# Reading the interface of a minibinder and an ABC transporter protein

An arginine on one of the target's strands offers a binder both a backbone to pair with and a long, charged side chain to lean against. The target is the ABC transporter ATP-binding/permease protein of Mucisphaera calidilacus, possibly just one domain of it.

Target sequence: MQISLMMVKADGSRREFPVEGQRVVVGRAGGCDLRIPVASVSRRHCLIEVSDDGLRLRDLGSSNGTFRNGTRVEEATLDAGDHIEIGPVTFRVLVNGQPDDGQPVITVIPQDQHATSGNDLKA

Starting minibinder, 63 residues: QPPNYRFYEFQGEPFLEVLDLNTGRYILAYLEDFRRFIRENRRPGQSYDEIFEEFLRDMDRRQ

This is the structural model for those sequences.
């Protein structure tokens, strides 16, 4: 089972972050597996776990909450296509590359052919 | 210089994505938070990698 967290960039292209291993800690602090150094994100904000029962989301005592499909959760099962909100970032859960028809892409099916414009600034 | 830095807009905000080359882990921040930190804190001769590490420590310490 291949799991990824997906963001849709302003140009309609997708950025996918693979979930490596069985536990992914998301938070502001060093040591987190996905680090979001933003004031509204707690140091250890939430945990995504891969288990025999599937994919689970657990809030780790965050100040602003962890949201699944717009609802604040302490623990929840995650399914393909679910949205996870952590501070200013919303990820869509992909399982084996699905769903491929996510709402964040505004254009029709061939829109990903224009994903080459992801870098807005050069260093 | 660093190919491990990416810039893109997400939900109306410019984001900075950095791959931490030591751990292989991703960092997602507001670009404007980092730009402001540079304006306020960067010293002559300090590399962007060095001030980014200071930015991360500062963000980690915030209440």
């Amino acid at each position: 089972m291949q799991i990824s967290l997906m963001m849709v960039k302003a140009d309609g292209s997708r950025r996918e972050f693979p979930v490596e291993g069985q536990r992914v800690v998301v938070g502001r602090a060093g040591g987190c597996d996905l680090r979001i150094p933003v004031a509204s994100v707690s140091r250890r904000h939430c945990l995504i776990e891969v288990s025999d029962d599937g994919l689970r989301l657990r809030d780790l005592g965050s100040s602003n909450g962890t949201f699944r499909n717009g609802t604040r959760v302490e623990e929840a099962t995650l399914d393909a296509g679910d949205h996870i909100e952590i501070g200013p970032v919303t990820f869509r859960v992909l399982v084996n590359g699905q769903p491929d028809d996510g709402q964040p892409v505004i254009t029709v099916i061939p829109q990903d052919q224009h994903a080459t414009s992801g870098n807005d600034l050069k260093a | 210089q660093p190919p491990n830095y990416r810039f893109y807009e997400f939900q109306g905000e410019p984001f900075l994505e950095v791959l931490d080359l030591n751990t292989g882990r991703y960092i997602l921040a507001y670009l404007e938070d980092f730009r402001r930190f540079i304006r306020e804190n960067r010293r002559p001769g300090q590399s962007y990698d060095e001030i980014f590490e200071e930015f991360l420590r500062d963000m980690d310490r915030r209440q």

That arginine is the target's Arg35, and the binder's third strand pairs with it through Tyr26 and Leu28. All structures and outcomes here are predictions from a structural model and have not been verified by measurement. Each candidate is made from, and compared with, the best design so far, called the template.

## The binder's strands

The binder's Phe10 rests on target Met7, Val8, Val89 and Thr90, its Phe15 on Pro88 and Val89, and its Ala29 on Pro37. Following F10L, F15I and A29N, how does the candidate compare with the starting template?

It is predicted to bind far worse, with no reliable placement on the target. Losing two aromatic rings may weaken the hydrophobic contact, though the larger residue at 29 could also contribute.

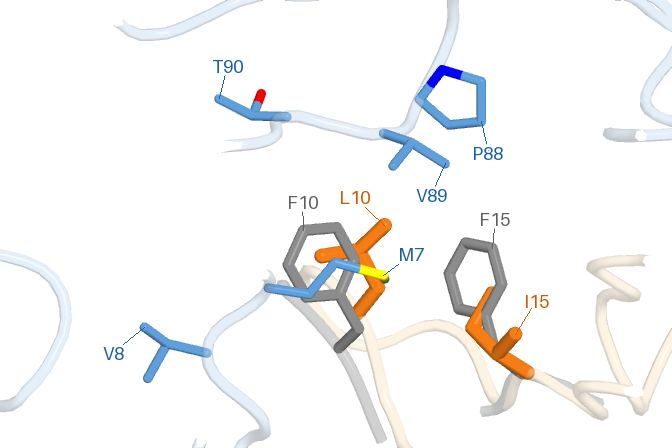
F10L and F15I laid onto the template's pose, with old side chains gray, new ones orange, and target Met7, Val8, Pro88, Val89 and Thr90 blue. Dashes in these pictures mark polar contacts in a single prediction; the discussion ignores those that don't recur across predictions.

Do F7T and F10H, which replace a ring lying on target Leu121 and the ring beside target Met7 and Thr90, leave binding intact?

Yes, and predicted binding improves, so this becomes the template. His10 still lies against Met7 and Thr90 but adds hydrogen bonds to the target backbone at Val8 and Thr90. The binder's Gln11 now bonds to target Pro88 and Thr90, and its Thr7 to Asp120. A polar ring probably suits a patch where backbone groups lie exposed.

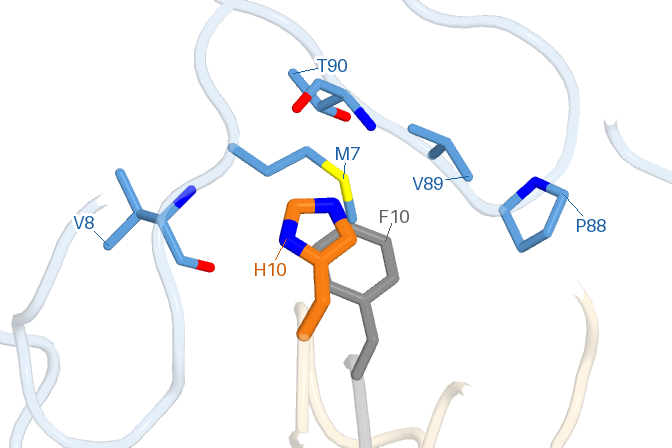
F10H beside target Met7, Val8 and Thr90.

## The third strand and the helices

The binder's Ile27 contacts target Arg35 and Pro37, and its Met59 contacts Arg28, Pro37 and Val38. Is the I27S, M59Y version a better binder than the template?

No, it is predicted to be poorer. Ser27 only grazes its partners, and although Tyr59 still meets Pro37 and Val38, the binder's Asp60 loses a backbone hydrogen bond to Arg28. Either edit could be responsible.

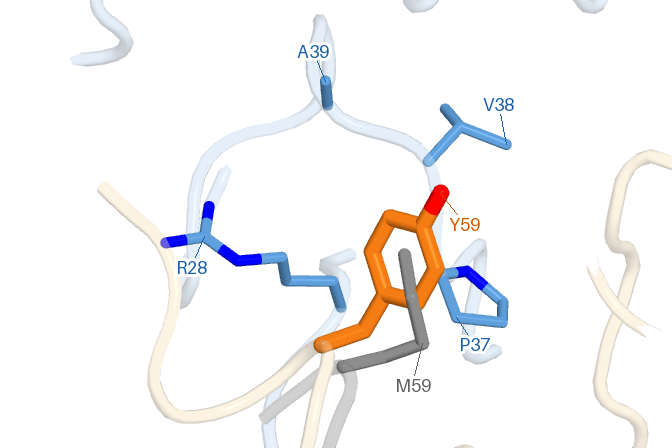
M59Y beside target Arg28, Pro37 and Val38.

The binder's Tyr26 hydrogen-bonds to target Arg15 and leans on Phe17, while its first-helix Arg39 touches Ala123. How does the candidate with Y26Q and R39K compare?

Its modelled binding is worse. Gln26 keeps the strand pairing and the Phe17 contact but loses the bond to Arg15, and Lys39 has no lasting partner. Glutamine may lack the reach of tyrosine's hydroxyl.

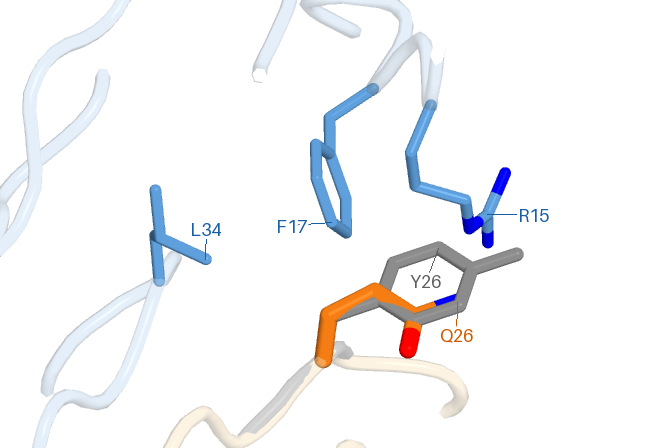
Y26Q beside target Arg15, Phe17 and Leu34.

Does binding survive A29K and I38V, which replace a third-strand alanine against target Pro37 and a first-helix isoleucine against target Ala123?

No, predicted binding is severely impaired, and no dependable complex emerges. A long, charged lysine plausibly crowds the paired strands, although its effect is not isolated.

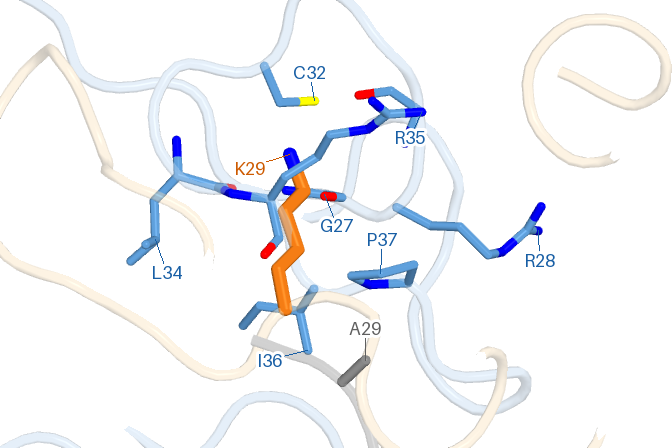
A29K laid onto the template's pose near target Arg28, Arg35 and Pro37.

The binder's Pro2 brushes target Leu121, its Arg25 forms a salt bridge with Asp33, and its Met59 covers Arg28, Pro37 and Val38. Do P2S, R25K and M59Y make a better binder?

No, a poorer one is expected. Lys25 preserves the salt bridge and Tyr59 bonds to the backbone of target Ala39, but the binder's Asp60 loses its Arg28 bond and its contact with target Ala29. Both Tyr59 candidates lose that bond, suggesting that the ring disturbs its neighbour.

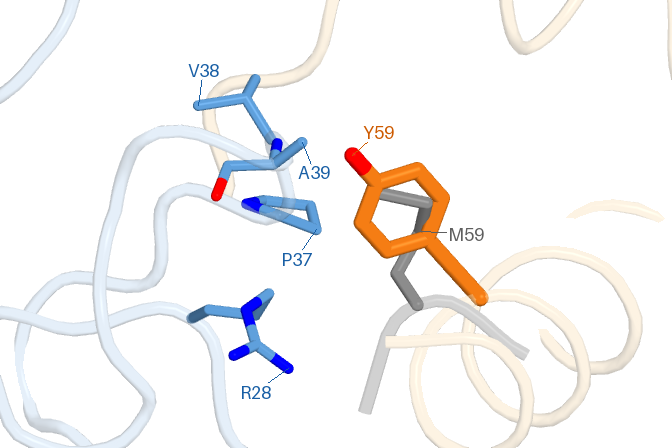
M59Y among target Arg28, Pro37, Val38 and Ala39.

R25Q removes the charge facing target Asp33, while L31F and Y48W enlarge helix residues that respectively skim and rest on target Leu121. How does this candidate compare?

It is computed to bind far worse. Gln25 trades the salt bridge for hydrogen bonds to the target backbone at Gly30 and Cys32, and neither new ring stays on the target. The lost charge pair and altered helix packing may both matter.

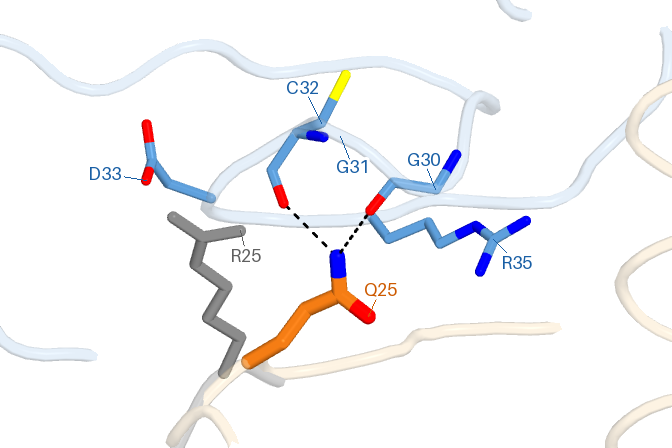
R25Q beside target Gly30, Cys32, Asp33 and Arg35.

## The hydrophobic centre and its flanking charges

The binder's His10 bonds to the target backbone, its Glu17 pairs with target Arg15, and its Leu28 nestles against target Met7, Phe17 and Phe91. Do H10F, E17R and L28K leave binding intact?

No, the prediction is far worse, with no settled binding arrangement. Arg17 would face another positive charge and Lys28 would put a charge into a hydrophobic patch, both likely to be costly.

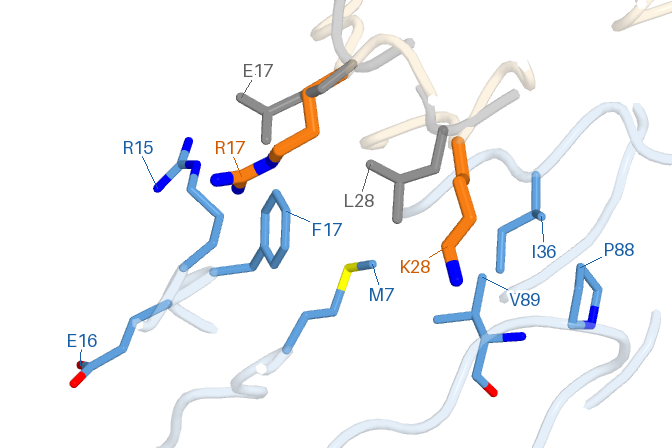
L28K and E17R laid onto the template's pose near target Met7, Arg15 and Phe17.

Is the binder better with E17T and D60F, which replace the acids paired with target Arg15 and Arg43?

No, it is predicted to be much poorer and cannot be placed with confidence. Neither replacement can form a salt bridge, which suggests that at least one of these charge pairs is important.

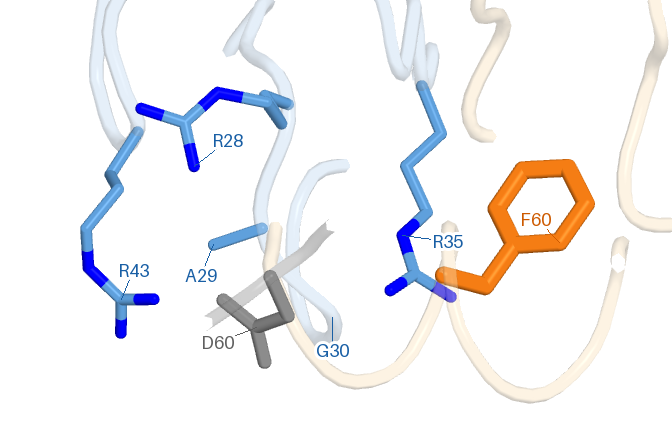
D60F laid onto the template's pose near target Arg28, Arg35 and Arg43.

The binder's Phe15 sits on target Pro88 and Val89, and its first-helix Phe34 on Leu121. After F15Y and F34W, how does binding compare?

It is far worse in the model, which finds no convincing pose. Both edits keep an aromatic ring, but the added hydroxyl or bulk may not fit these nonpolar surroundings.

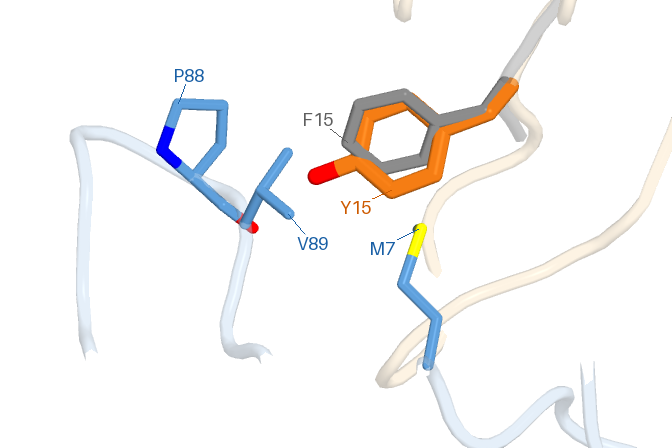
F15Y laid onto the template's pose near target Met7, Pro88 and Val89.

## The target's tail and the edges of the site

The binder's Leu16 lies against Leu121 in the target's tail, and its Leu31 skims Asp120 and Leu121. Is binding preserved with L16M and L31A?

No, expected binding falls sharply. Neither new residue holds the target, and the binder's Gln1, Phe34 and Tyr48 also release Leu121. The leucines may support the surface that receives the tail, or the binder's own fold.

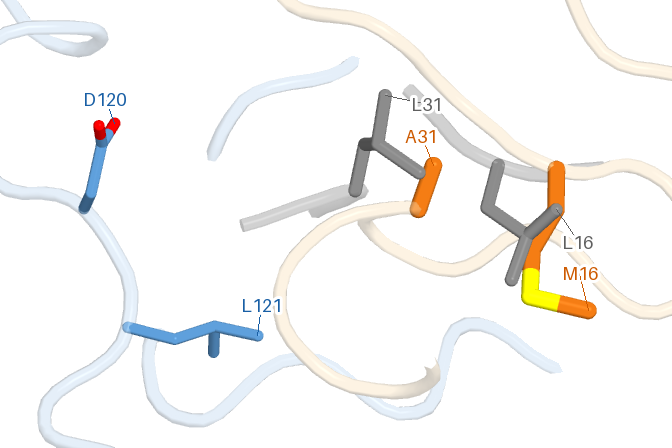
L31A and L16M with target Asp120 and Leu121.

The binder's Phe15 faces target Pro88 and Val89, its Arg25 faces Asp33, and its Met59 faces Arg28, Pro37 and Val38. Does the F15W, R25Y, M59G candidate beat the template?

No, it is modelled as much poorer. Trp15 reaches further, to target Ile36 and Val38, but Tyr25 makes no salt bridge and Gly59 keeps only a backbone bond. The binder's Gln11 also loses its bond to Pro88. Any benefit of the larger ring is apparently outweighed.

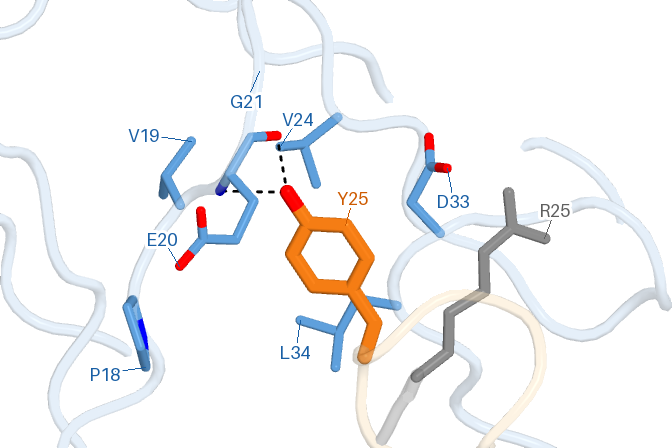
R25Y near target Val24, Asp33 and Leu34.

H10F replaces the histidine bonded to target Val8 and Thr90, and F55Y alters a second-helix ring that just reaches target Pro37. How does the result compare?

It is predicted to bind worse. Phe10 fits against the patch but its ring cannot make those hydrogen bonds, and the binder's Gln11 loses its bonds too. Tyr55 remains marginal, so the decline probably reflects the polar network around His10.

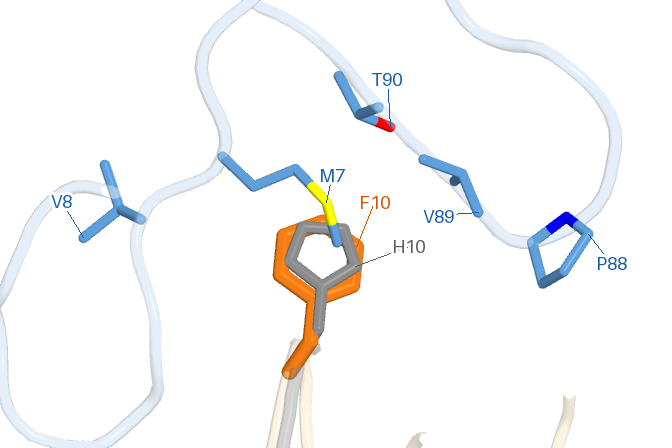
H10F beside target Val8, Pro88 and Thr90.

Near the binder's ends, Tyr5 lightly touches target Leu121 and Gln63 lightly touches target Arg28. Do Y5R and Q63N leave binding intact?

No, computed binding is greatly impaired, and the binder shifts on the target. Arg5 has no stable partner, Asn63 grazes target Ala39, and the binder's Tyr8 leaves target Lys9 as its Glu17 pairs with that lysine. The faint original contacts do not explain so large an effect.

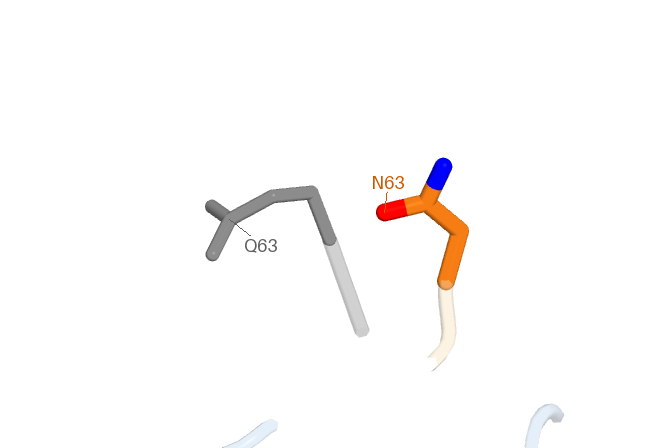
Q63N, with no target residue near enough to draw.

Is a better binder made by F15A, which removes the ring on target Pro88 and Val89, together with L16I and L31F, which replace the leucines near target Leu121?

No, a far poorer one is predicted, without a trustworthy pose. Alanine probably leaves the proline patch uncovered, and the other edits may disturb the binder's internal packing.

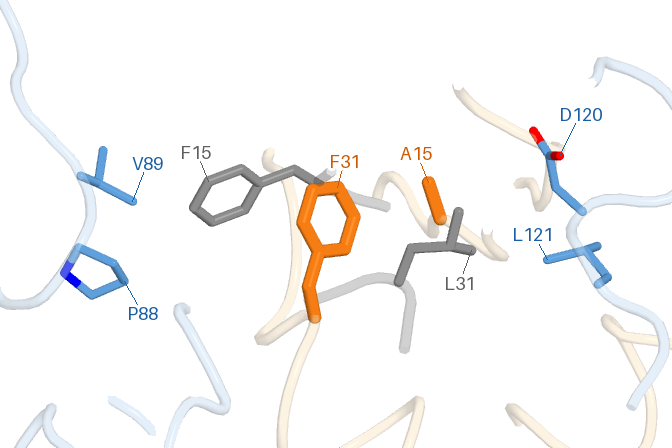
L31F and F15A laid onto the template's pose with target Pro88, Val89, Asp120 and Leu121.

## The paired strands and their neighbours

The binder's Ala29 meets target Pro37, its Ile38 meets Ala123, and its Asp60 pairs with Arg43. Following A29S, I38V and D60W, how does the candidate fare?

Its predicted binding is far worse, and its position is unresolved. Exchanging an acid for a bulky ring among target arginines is a plausible cause, though the other edits may share the blame.

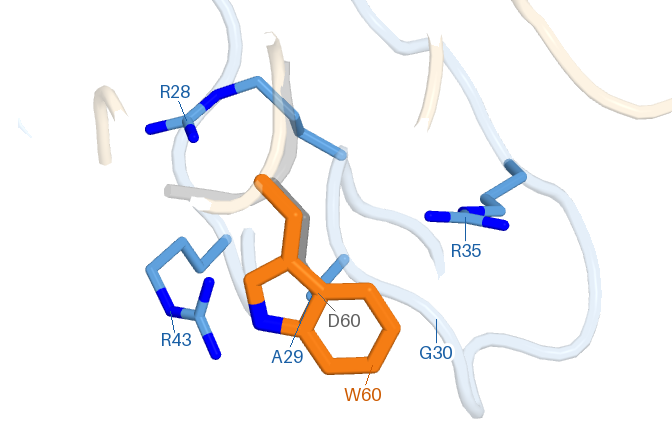
D60W laid onto the template's pose near target Arg28, Arg35 and Arg43.

The binder's Gln1 touches target Leu121, while its Glu9 lies against target Ala10 and pairs with its backbone. Does binding hold up under Q1K and E9Y?

No, it weakens in the model. Tyr9 keeps the backbone bond but loses the packing, and Lys1 makes no steady contact. These losses, or a more positive binder facing an arginine-rich site, may account for it.

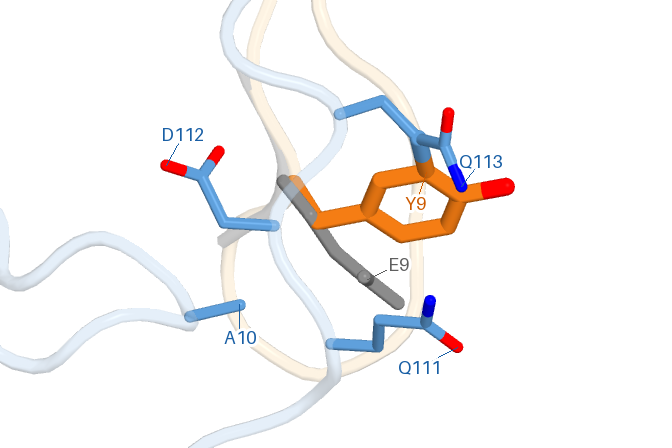
E9Y with target Ala10, Gln111, Asp112 and Gln113.

The binder's Asn4 has no regular partner, its Ile27 contacts target Arg35 and Pro37, and its Tyr30 contacts target Val38 and Pro88. Is the N4R, I27S, Y30L version the better binder?

Yes, it is predicted to be, and it becomes the template. Leu30 keeps both contacts, Ser27 keeps Pro37, and Arg4 stays free of the target. The binder's Phe55 settles on Pro37 and its Leu28 on target Leu34. Those gains also accompany I27S in the earlier, poorer candidate, so leucine's fit at 30 may be the difference, though no edit is isolated.

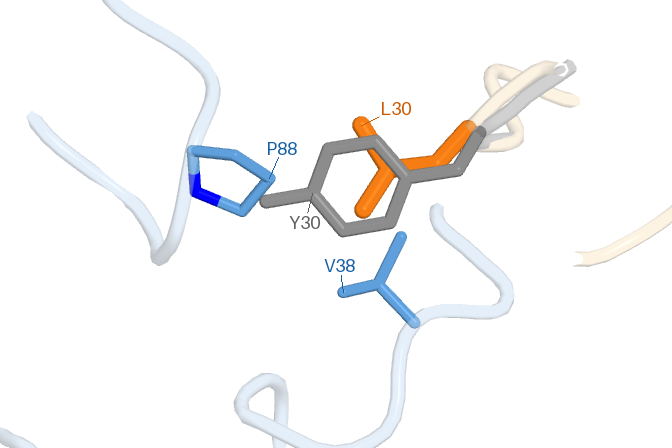
Y30L beside target Val38 and Pro88.

## What the target wants from a binder

The best design overall carries N4R, F7T, F10H, I27S and Y30L, and is predicted to bind far better than the start, with a confidently modelled interface.

Final sequence: QPPRYRTYEHQGEPFLEVLDLNTGRYSLALLEDFRRFIRENRRPGQSYDEIFEEFLRDMDRRQ

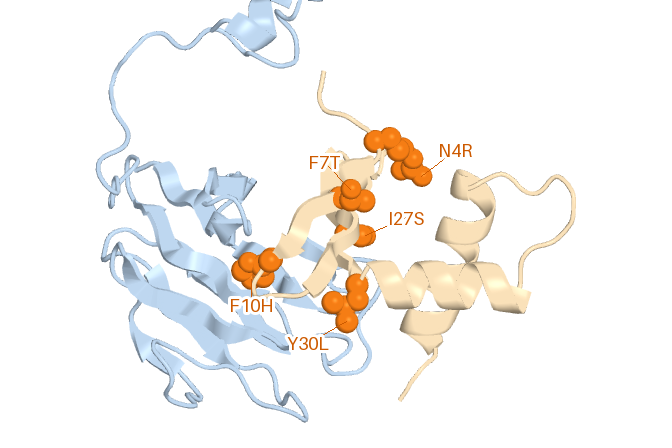
The final complex, with the target pale blue, the binder pale orange and side chains that differ from the start as orange spheres.

The predictions favor backbone pairing from binder positions 26 and 28 to target Arg35, and from position 9 to target Ala10. Nonpolar binder side chains fill in around it: Leu28 against target Met7, Phe17, Leu34 and Phe91, Phe15 and Leu30 around target Pro88, and a small Ala29 and flexible Met59 at target Pro37.

At the rim, they favor the binder's His10 and Gln11 bonding to exposed target backbone, its Tyr26 and Glu17 engaging target Arg15, its Asp60 meeting target Arg35 and Arg43, and a positive residue at 25 facing target Asp33.

They disfavor burying a charge at binder position 28, removing those salt bridges, enlarging position 29, and replacing Phe15, Met59 or the leucines at 16 and 31. Because every candidate combines edits, each of these preferences remains an inference.